Biochemist: This site mixes greasy side chains with charged and polar groups, mostly along β-strands. How does a binder cover the grease without stranding groups that need hydrogen bonds? The target is a ricin B lectin domain-containing protein from Rhodobacterales, and the binder is an 84-residue miniprotein.

Target: MIRVSVAVVAALTAFQPATAFAQADAYPLAVQQGLDQRAADCSGLDGGTLTVNDGAVGQIDLTGNGEPDWFIDDLHLDCSSAHSLFCGGTGGCGLTLVVGDTATDYLTKGWDVTNLGPIRTVLMQVHGANCGGTNLVYCVDALVWDPEAATFRSVAPTPE

Starting binder: MKEVKDIKIISESFSENDDGEEIENIEIEFILDGTKYTAIVSFLPDKPLSVSASILGKEDDIEDLLEVFGQILQEIFEEKFKNL

Modelled complex:
């Protein structure tokens, strides 16, 4: 006697992890991977639960090509076991900018997107050390996407 | 809405970042709400515009910092890079 359908269904449901933070609609893979990593970091600290508040994940044109890109803004994330996990000290909060398949991570005290003439630009307040000072020095980085290199360019050293 | 006024280039200098790329540094003065500030705007002169800027002052002295920097960068871009 073969009872394959019921056992297969039960086995399939047993292999589906609970992704309580996941949005019902699919994110691009790089965004989903970024969220999965944040959830893993949080759960690794005393089994914390990640909360994704409004504004934590969104779309915006980062490159000026008229197509929306994605971001993960840690300012709007919370970890129940470690409230400073995503935002720490004088460096600000994590931010991930996603263009196509490329995700780039930053620490920022605040960011915005604007146009400098025809050039789509990400403005990002960073720790004053990036401008050769202390955290008492305002330091703003302006990032411009380089599609050939698949990276944001600035005068600051490229993060690892 | 705060308005940045009287942007003046005080000096220009060149330096090198950790990757060996040449950086042009422009020291400016500007007026915001009657207070004079100085800033250093740095960029890569031979590439798509890559800019950073610093303002000497305490963090809580300037509301809407990114809007202020946006005005500074727009003015510097138009003045410095008109011939791009």
């Amino acid at each position: 006697m073969i009872r394959v359908s019921v056992a297969v269904v039960a086995a399939l449901t047993a292999f589906q992890p609970a992704t309580a933070f996941a949005q019902a609609d699919a994110y691009p893979l790089a965004v989903q991977q970024g969220l999965d990593q944040r959830a893993a970091d949080c759960s690794g600290l005393d089994g914390g639960t990640l909360t994704v508040n409004d504004g934590a994940v969104g779309q915006i044109d980062l490159t000026g090509n008229g197509e929306p890109d994605w971001f993960i803004d840690d300012l709007h994330l919370d970890c129940s076991s470690a409230h400073s996990l995503f935002c720490g000290g004088t460096g600000g909060c994590g931010l991930t900018l996603v263009v196509g398949d490329t995700a780039t991570d930053y620490l920022t005290k605040g960011w915005d997107v604007t146009n400098l003439g025809p050039i789509r630009t990400v403005l990002m307040q960073v720790h004053g050390a990036n401008c050769g000072g202390t955290n008492l020095v305002y330091c703003v980085d302006a990032l411009v996407w380089d599609p050939e290199a698949a990276t944001f360019r600035s005068v600051a050293p490229t993060p690892e | 809405m705060k308005e940045v006024k009287d942007i003046k280039i005080i000096s220009e200098s060149f330096s090198e970042n950790d990757d060996g790329e040449e950086i042009e540094n422009i020291e400016i003065e500007f007026i915001l709400d009657g207070t004079k500030y100085t800033a250093i705007v740095s960029f890569l002169p031979d590439k798509p515009l890559s800019v950073s800027a610093s303002i000497l002052g305490k963090e809580d002295d300037i509301e809407d910092l990114l809007e202020v920097f946006g005005q500074i960068l727009q003015e510097i871009f138009e003045e410095k890079f008109k011939n791009l």

Structural biologist: All the structures here are models, and every verdict on binding is computed from them, not measured. Mutations are always in the binder, and residues numbered above 84 are the target's. Each mutant is compared with its parent, the best design so far.

Biochemist: What happens with isoleucine 23 to valine, alanine 53 to leucine, leucine 65 to glutamine and phenylalanine 77 to leucine?

Structural biologist: Predicted affinity falls sharply, and no reliable complex emerges. In the parent, the second strand's Ile23 meets Val155, and the fourth strand's Ala53 grazes Val140. On the helix, Leu65 covers Gln125, Tyr138 and Val140, while Phe77 covers Leu116, Pro118 and Ile119. Shrinking or polarizing these nonpolar contacts may be costly.

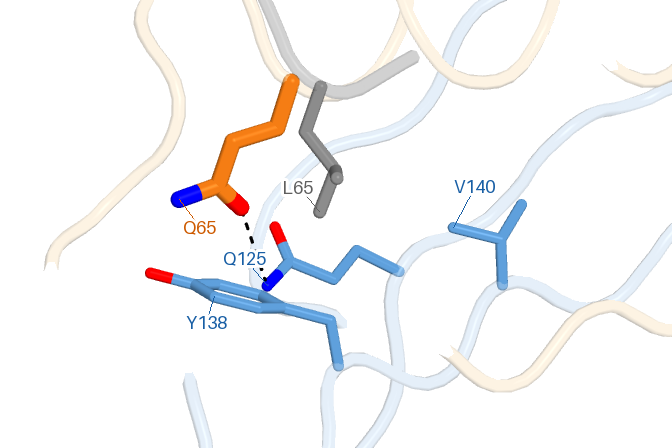
Leucine 65 to glutamine near Gln125, Tyr138 and Val140, with the old side chain gray, the new one orange and target residues blue. Each close-up shows one of several predicted models, with close polar atoms joined by dashes; the description keeps to bonds found in a majority of the models.

Biochemist: And isoleucine 23 to glutamate, aspartate 60 to asparagine, glycine 70 to phenylalanine and phenylalanine 77 to asparagine?

Structural biologist: That is predicted to be very harmful, with no dependable placement. The parent's loop residue Asp60 bonds to Tyr138 through backbone, and helical Gly70 skims Leu116 and Leu123. Polar replacements facing Val155 and Leu116 are plausible culprits.

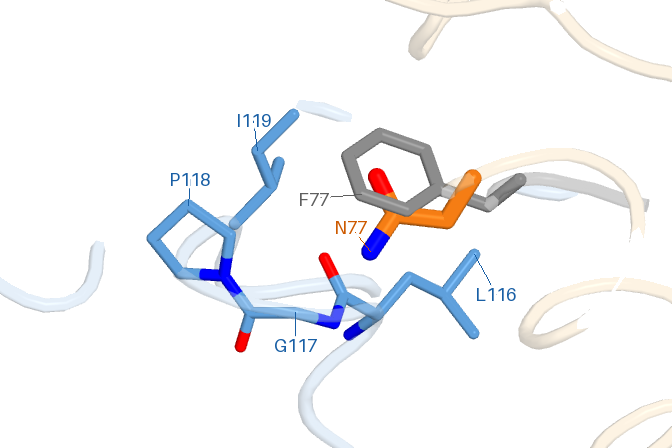
Phenylalanine 77 to asparagine, overlaid on the parent's pose, near Leu116, Pro118 and Ile119.

Biochemist: What about serine 54 to tryptophan, leucine 65 to tyrosine, leucine 73 to lysine and phenylalanine 77 to methionine?

Structural biologist: It underperforms badly in silico, and its position is uncertain. Ser54 in the fourth strand originally touches Cys131, and helical Leu73 touches Leu116. The large rings may crowd the interface, and lysine puts charge beside grease.

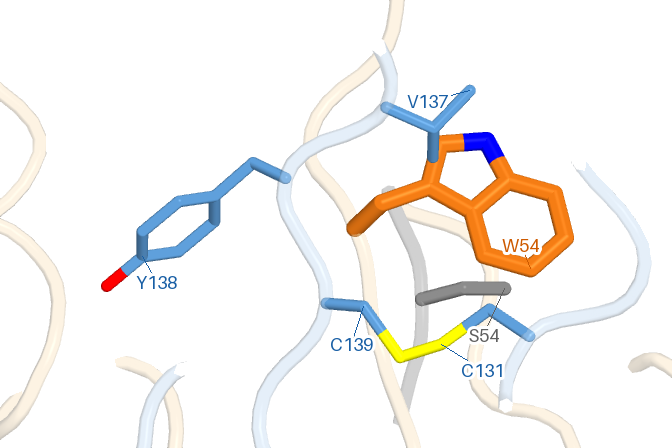
Serine 54 to tryptophan near Cys131, Val137 and Cys139.

Biochemist: Take alanine 53 to valine, leucine 65 to isoleucine, phenylalanine 69 to leucine and leucine 73 to histidine.

Structural biologist: I expect a much weaker binder, with no convincing docking. The helix gives up Phe69's ring against Val140 and offers Leu116 a more polar neighbor. Either could matter.

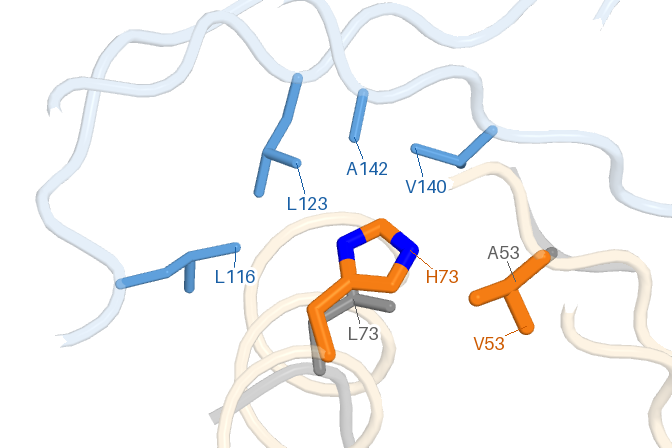
Alanine 53 to valine and leucine 73 to histidine near Leu116, Leu123, Val140 and Ala142.

Biochemist: How about isoleucine 23 to glutamate with phenylalanine 69 to asparagine?

Structural biologist: Predicted affinity falls steeply, leaving no trustworthy complex. The old side chains cover Val155 and Val140, which cannot offer side-chain hydrogen bonds to polar replacements.

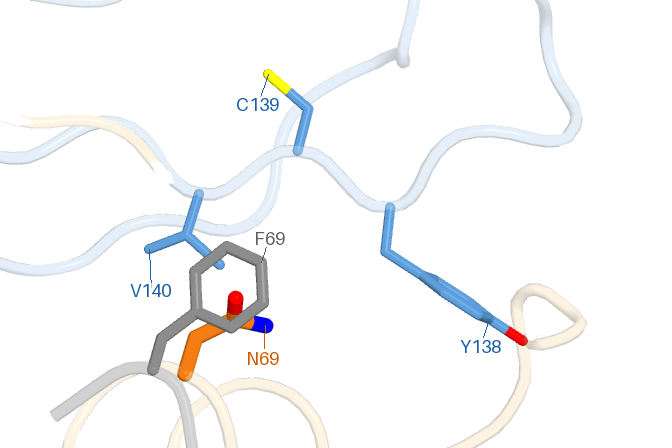
Phenylalanine 69 to asparagine near Tyr138, Cys139 and Val140.

Biochemist: Consider lysine 47 to glutamate, aspartate 60 to serine, leucine 65 to phenylalanine and phenylalanine 69 to methionine.

Structural biologist: The mutant underperforms in silico. Loop residue 47 turns a like-charge encounter with Arg153 into a salt bridge, Ser60 keeps the backbone bond, Phe65 adds Cys139, and Met69 still meets Val140. However, Ser50 leaves Arg153 and Asp61 loses its bond to Tyr138. The new bridge evidently cannot offset the other changes.

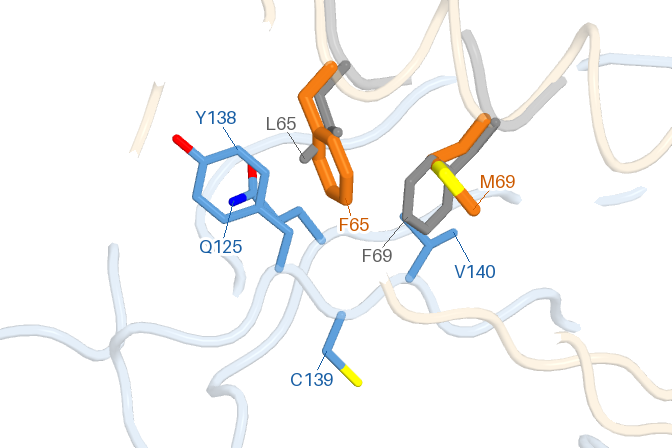
Leucine 65 to phenylalanine and phenylalanine 69 to methionine near Gln125, Tyr138, Cys139 and Val140.

Biochemist: And isoleucine 23 to leucine, leucine 49 to glycine, alanine 53 to asparagine and phenylalanine 69 to leucine?

Structural biologist: These are predicted to be severely harmful, and the binder finds no credible position. Glycine removes the loop side chain resting on Ile119, while Val140 loses its aromatic partner. Both changes may leave nonpolar surface uncovered.

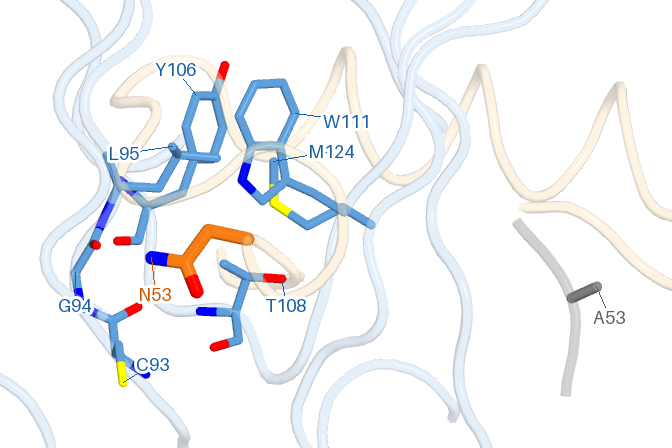
Alanine 53 to asparagine, overlaid on the parent's pose, with Tyr106, Trp111 and Met124.

Biochemist: What of aspartate 18 to glutamate, serine 54 to arginine, glutamine 74 to valine and phenylalanine 77 to tryptophan?

Structural biologist: They are predicted to be harmless, with no gain, so the parent stays. Arg54 bonds to Cys131's backbone and reaches Val137, and Trp77 retains Leu116 and Ile119. But loop residue 18 leaves Pro157, and helical Val74 cannot keep glutamine's bond to Gly117's backbone. Gains and losses seem to cancel.

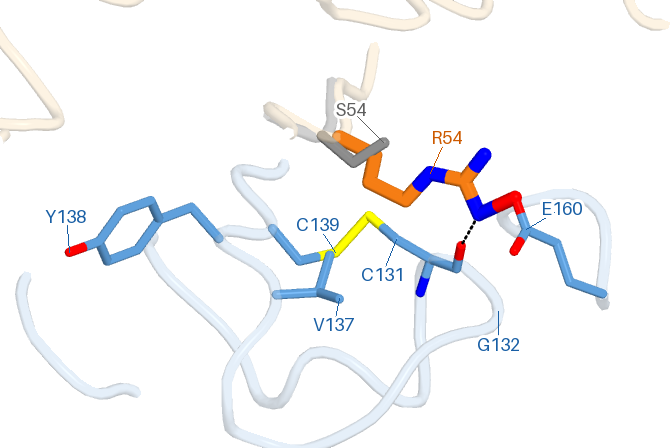
Serine 54 to arginine near Cys131, Val137 and Cys139.

Biochemist: Then serine 50 to asparagine with leucine 56 to methionine?

Structural biologist: Predicted affinity holds about level, and the parent remains. Along the fourth strand, residue 50 trades Arg153 for Ser154, while residue 56 loses only a faint touch on Val137.

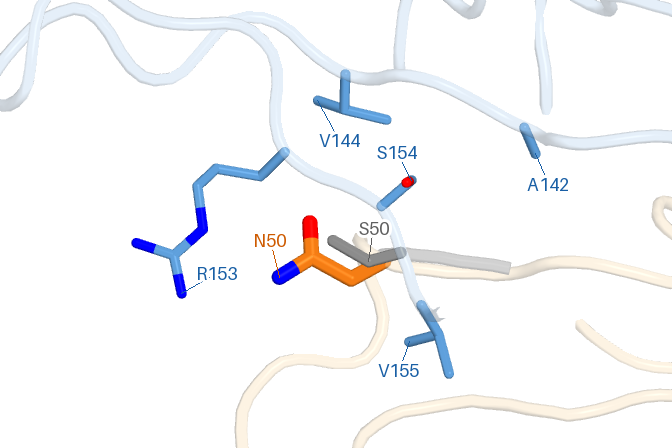
Serine 50 to asparagine near Arg153, Ser154 and Val155.

Biochemist: What follows from glutamate 21 to aspartate, alanine 53 to valine, serine 54 to alanine and phenylalanine 69 to histidine?

Structural biologist: A weaker binder is expected. Val53 makes a backbone bond with Val140, Ala54 keeps Cys131, and His69 stays on Val140. Yet the second strand loses its salt bridge to Arg153, presumably because aspartate is shorter, and Asp61 and Ile62 lose their bonds to Tyr138.

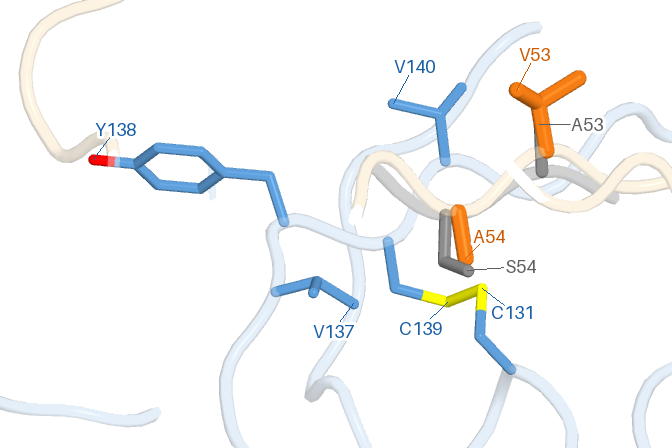
Serine 54 to alanine and alanine 53 to valine near Cys131, Tyr138 and Val140.

Biochemist: How do serine 50 to alanine, isoleucine 55 to valine, leucine 65 to valine and phenylalanine 77 to tyrosine fare?

Structural biologist: The mutant outperforms in silico and becomes the parent. Ala50 adds Ser154 to Arg153, strand residue 55 keeps Tyr138, and Val65 releases Val140. Tyr77 exchanges Ile119 for Gly117, while helical Leu66 gains Gln125. Smaller side chains may let the surfaces settle together, though no mutation earns individual credit.

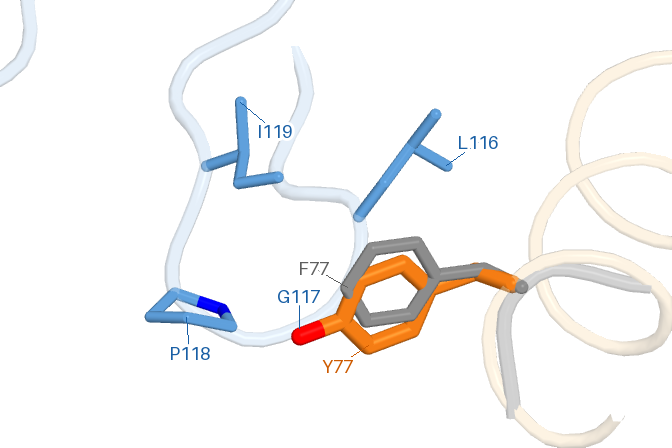
Phenylalanine 77 to tyrosine near Leu116, Gly117, Pro118 and Ile119.

Biochemist: And alanine 50 to valine, isoleucine 62 to valine, valine 65 to isoleucine and glycine 70 to aspartate?

Structural biologist: Together they are predicted to be harmless, but are not adopted. Val50 switches from Arg153 and Ser154 to Leu116, residues 62 and 65 keep their partners, and Asp70 hydrogen-bonds to Thr114. Val55 and Phe69 slip off Tyr138, perhaps offsetting that bond.

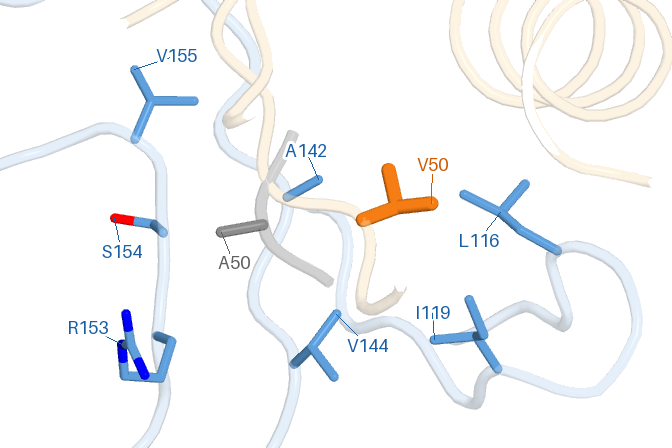
Alanine 50 to valine near Leu116, Arg153 and Ser154.

Biochemist: What about alanine 53 to proline with valine 65 to leucine?

Structural biologist: Predicted affinity falls. Leu65 regains Val140, but the parent's backbone bond between Ala53 and Val140 becomes a mere touch, and Leu66 loses Met124. Proline lacks an amide hydrogen, so it probably disrupts the strand pairing.

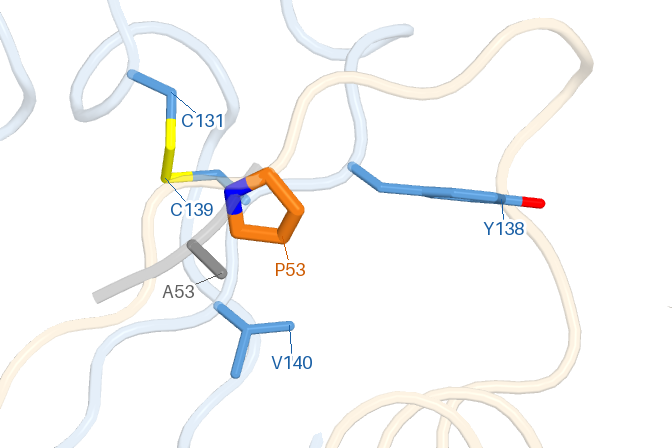
Alanine 53 to proline near Tyr138, Cys139 and Val140.

Biochemist: Take leucine 49 to histidine, valine 51 to phenylalanine, serine 52 to glutamine and alanine 53 to valine.

Structural biologist: This is expected to be a stronger binder, and all four carry forward. His49 loosens contact with Ile119 and Val144, but Phe51 reaches Leu116, and residues 51 and 53 keep their backbone bonds to Ala142 and Val140. Where serine only brushed the target, Gln52 bonds to Asp141 and Asn130's backbone and lies against Cys131, Cys139 and Val155. Longer side chains seem to fill space along the paired strand.

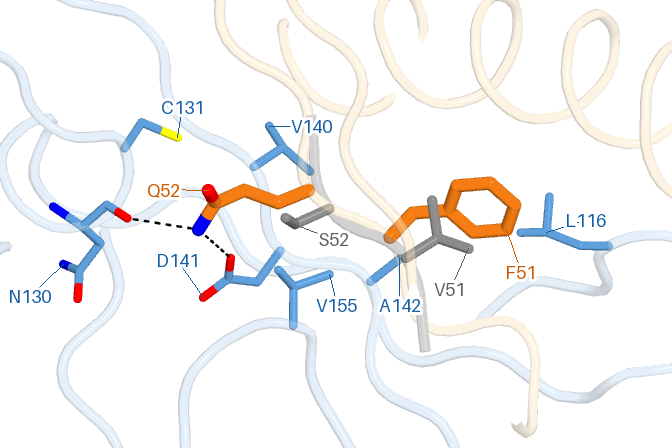
Serine 52 to glutamine and valine 51 to phenylalanine near Leu116, Asn130, Asp141 and Ala142.

Biochemist: And alanine 50 to leucine, glutamine 52 to arginine, valine 65 to leucine and phenylalanine 69 to leucine?

Structural biologist: It underperforms greatly in silico. Leu50 adds Val144, and Arg52 forms a salt bridge with Asp141 but leaves Val155. Leu65 loses Gln125, and Leu69 loses Tyr138. Glu21's bridge to Arg153 and Asn17's bond to Val155's backbone also vanish, so the local gains may come at the expense of overall fit.

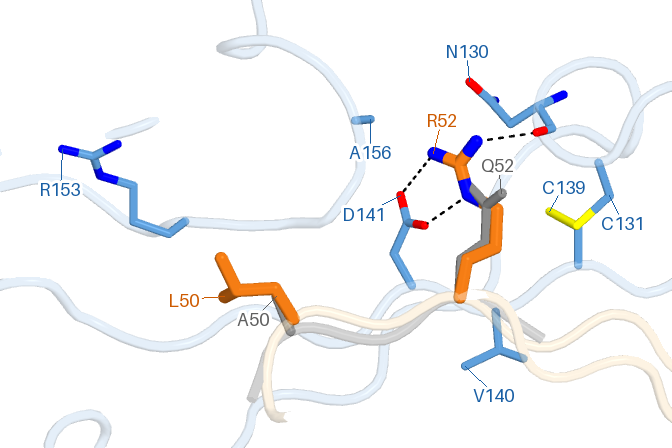
Glutamine 52 to arginine and alanine 50 to leucine near Asn130, Asp141 and Arg153.

Biochemist: How about lysine 58 to alanine with glycine 70 to phenylalanine?

Structural biologist: The pair is predicted to be helpful, giving a new parent. Loop residue 58, previously unengaged, makes a backbone bond to Tyr138. Where glycine hardly reached Leu123, Phe70 spans Thr114, Asn115, Leu116 and Leu123, although Gln74 loses Asn115 and Leu116. The ring plausibly fills a gap. Its earlier poor showing may reflect the accompanying polar mutations.

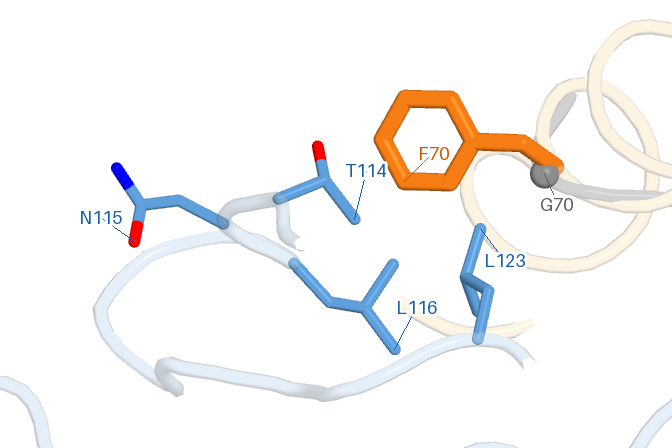
Glycine 70 to phenylalanine near Thr114, Asn115, Leu116 and Leu123.

Biochemist: What comes of lysine 36 to glutamate and phenylalanine 69 to histidine?

Structural biologist: Predicted affinity falls a long way. Residue 36, in the third strand, makes no lasting contact either way. His69 still meets Tyr138 and Val140, but the binder shifts, and Glu21, Leu44 and Asp46 lose Arg153. I suspect the more polar ring, though local contacts don't explain the shift.

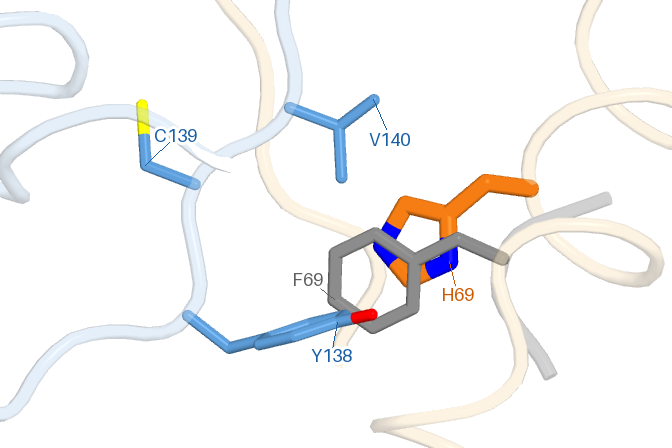
Phenylalanine 69 to histidine near Tyr138, Cys139 and Val140.

Biochemist: And leucine 66 to proline with phenylalanine 70 to tryptophan?

Structural biologist: A far weaker binder is expected. Leu66 nestles among Trp111, Leu123, Met124, Gln125 and Val140; proline abandons them all and probably distorts the helix. Trp70 loses Leu123, and Glu21's salt bridge goes too.

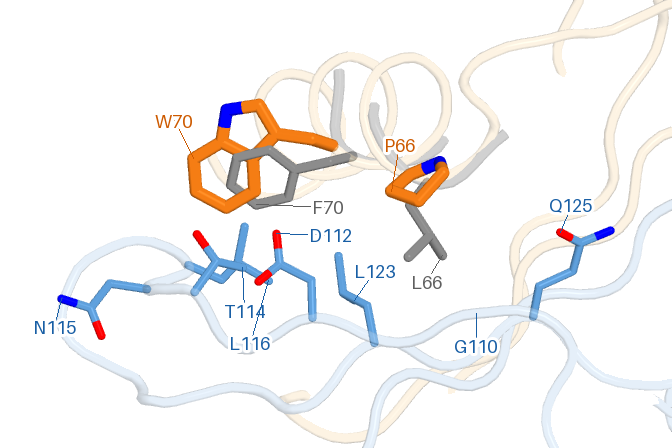
Leucine 66 to proline and phenylalanine 70 to tryptophan near Thr114, Leu116, Leu123 and Gln125.

Biochemist: Which design comes out best?

Structural biologist: The parent that gains Ala58 and Phe70. Its predicted affinity is far above the start's, and its interface is modeled with confidence.

Final binder: MKEVKDIKIISESFSENDDGEEIENIEIEFILDGTKYTAIVSFLPDKPHAFQVSVLGAEDDIEDVLEVFFQILQEIYEEKFKNL

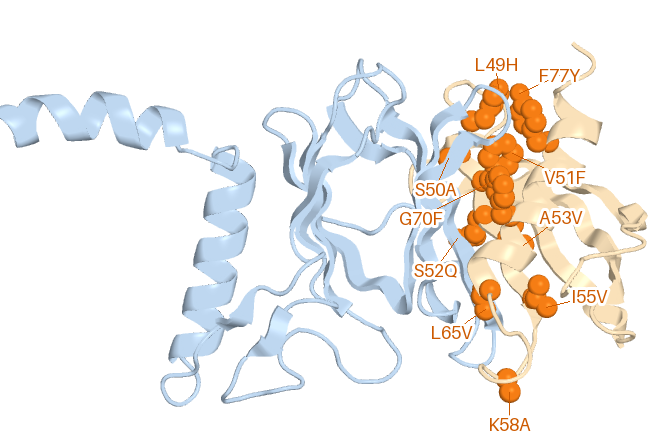
The final complex, with the target pale blue, the binder pale orange and side chains that differ from the start as orange spheres.

Biochemist: So what does this target want?

Structural biologist: The predictions favor a strand that pairs with the target's backbone, through binder residues 51, 53, 55 and 57, beside a nonpolar helix face. On the strand, they favor Phe51 against Leu116, Gln52 bonding to Asn130 and Asp141, and small side chains at 50 and 53. On the helix, they favor compact Val65, Leu66 in its hydrophobic nest, Phe69 over Tyr138 and Val140, Phe70 and Leu73 against Leu116, and an aromatic residue at 77. Around the edge, Glu21 reaches Arg153, Ile23 covers Val155, and the backbone of residues 58 to 62 holds Tyr138.

They disfavor proline at 53 or 66, polar residues at 23 or 73, and every tested replacement of Phe69. A new salt bridge is no guarantee of higher predicted affinity. Because mutations come in groups, each single-position preference remains an inference.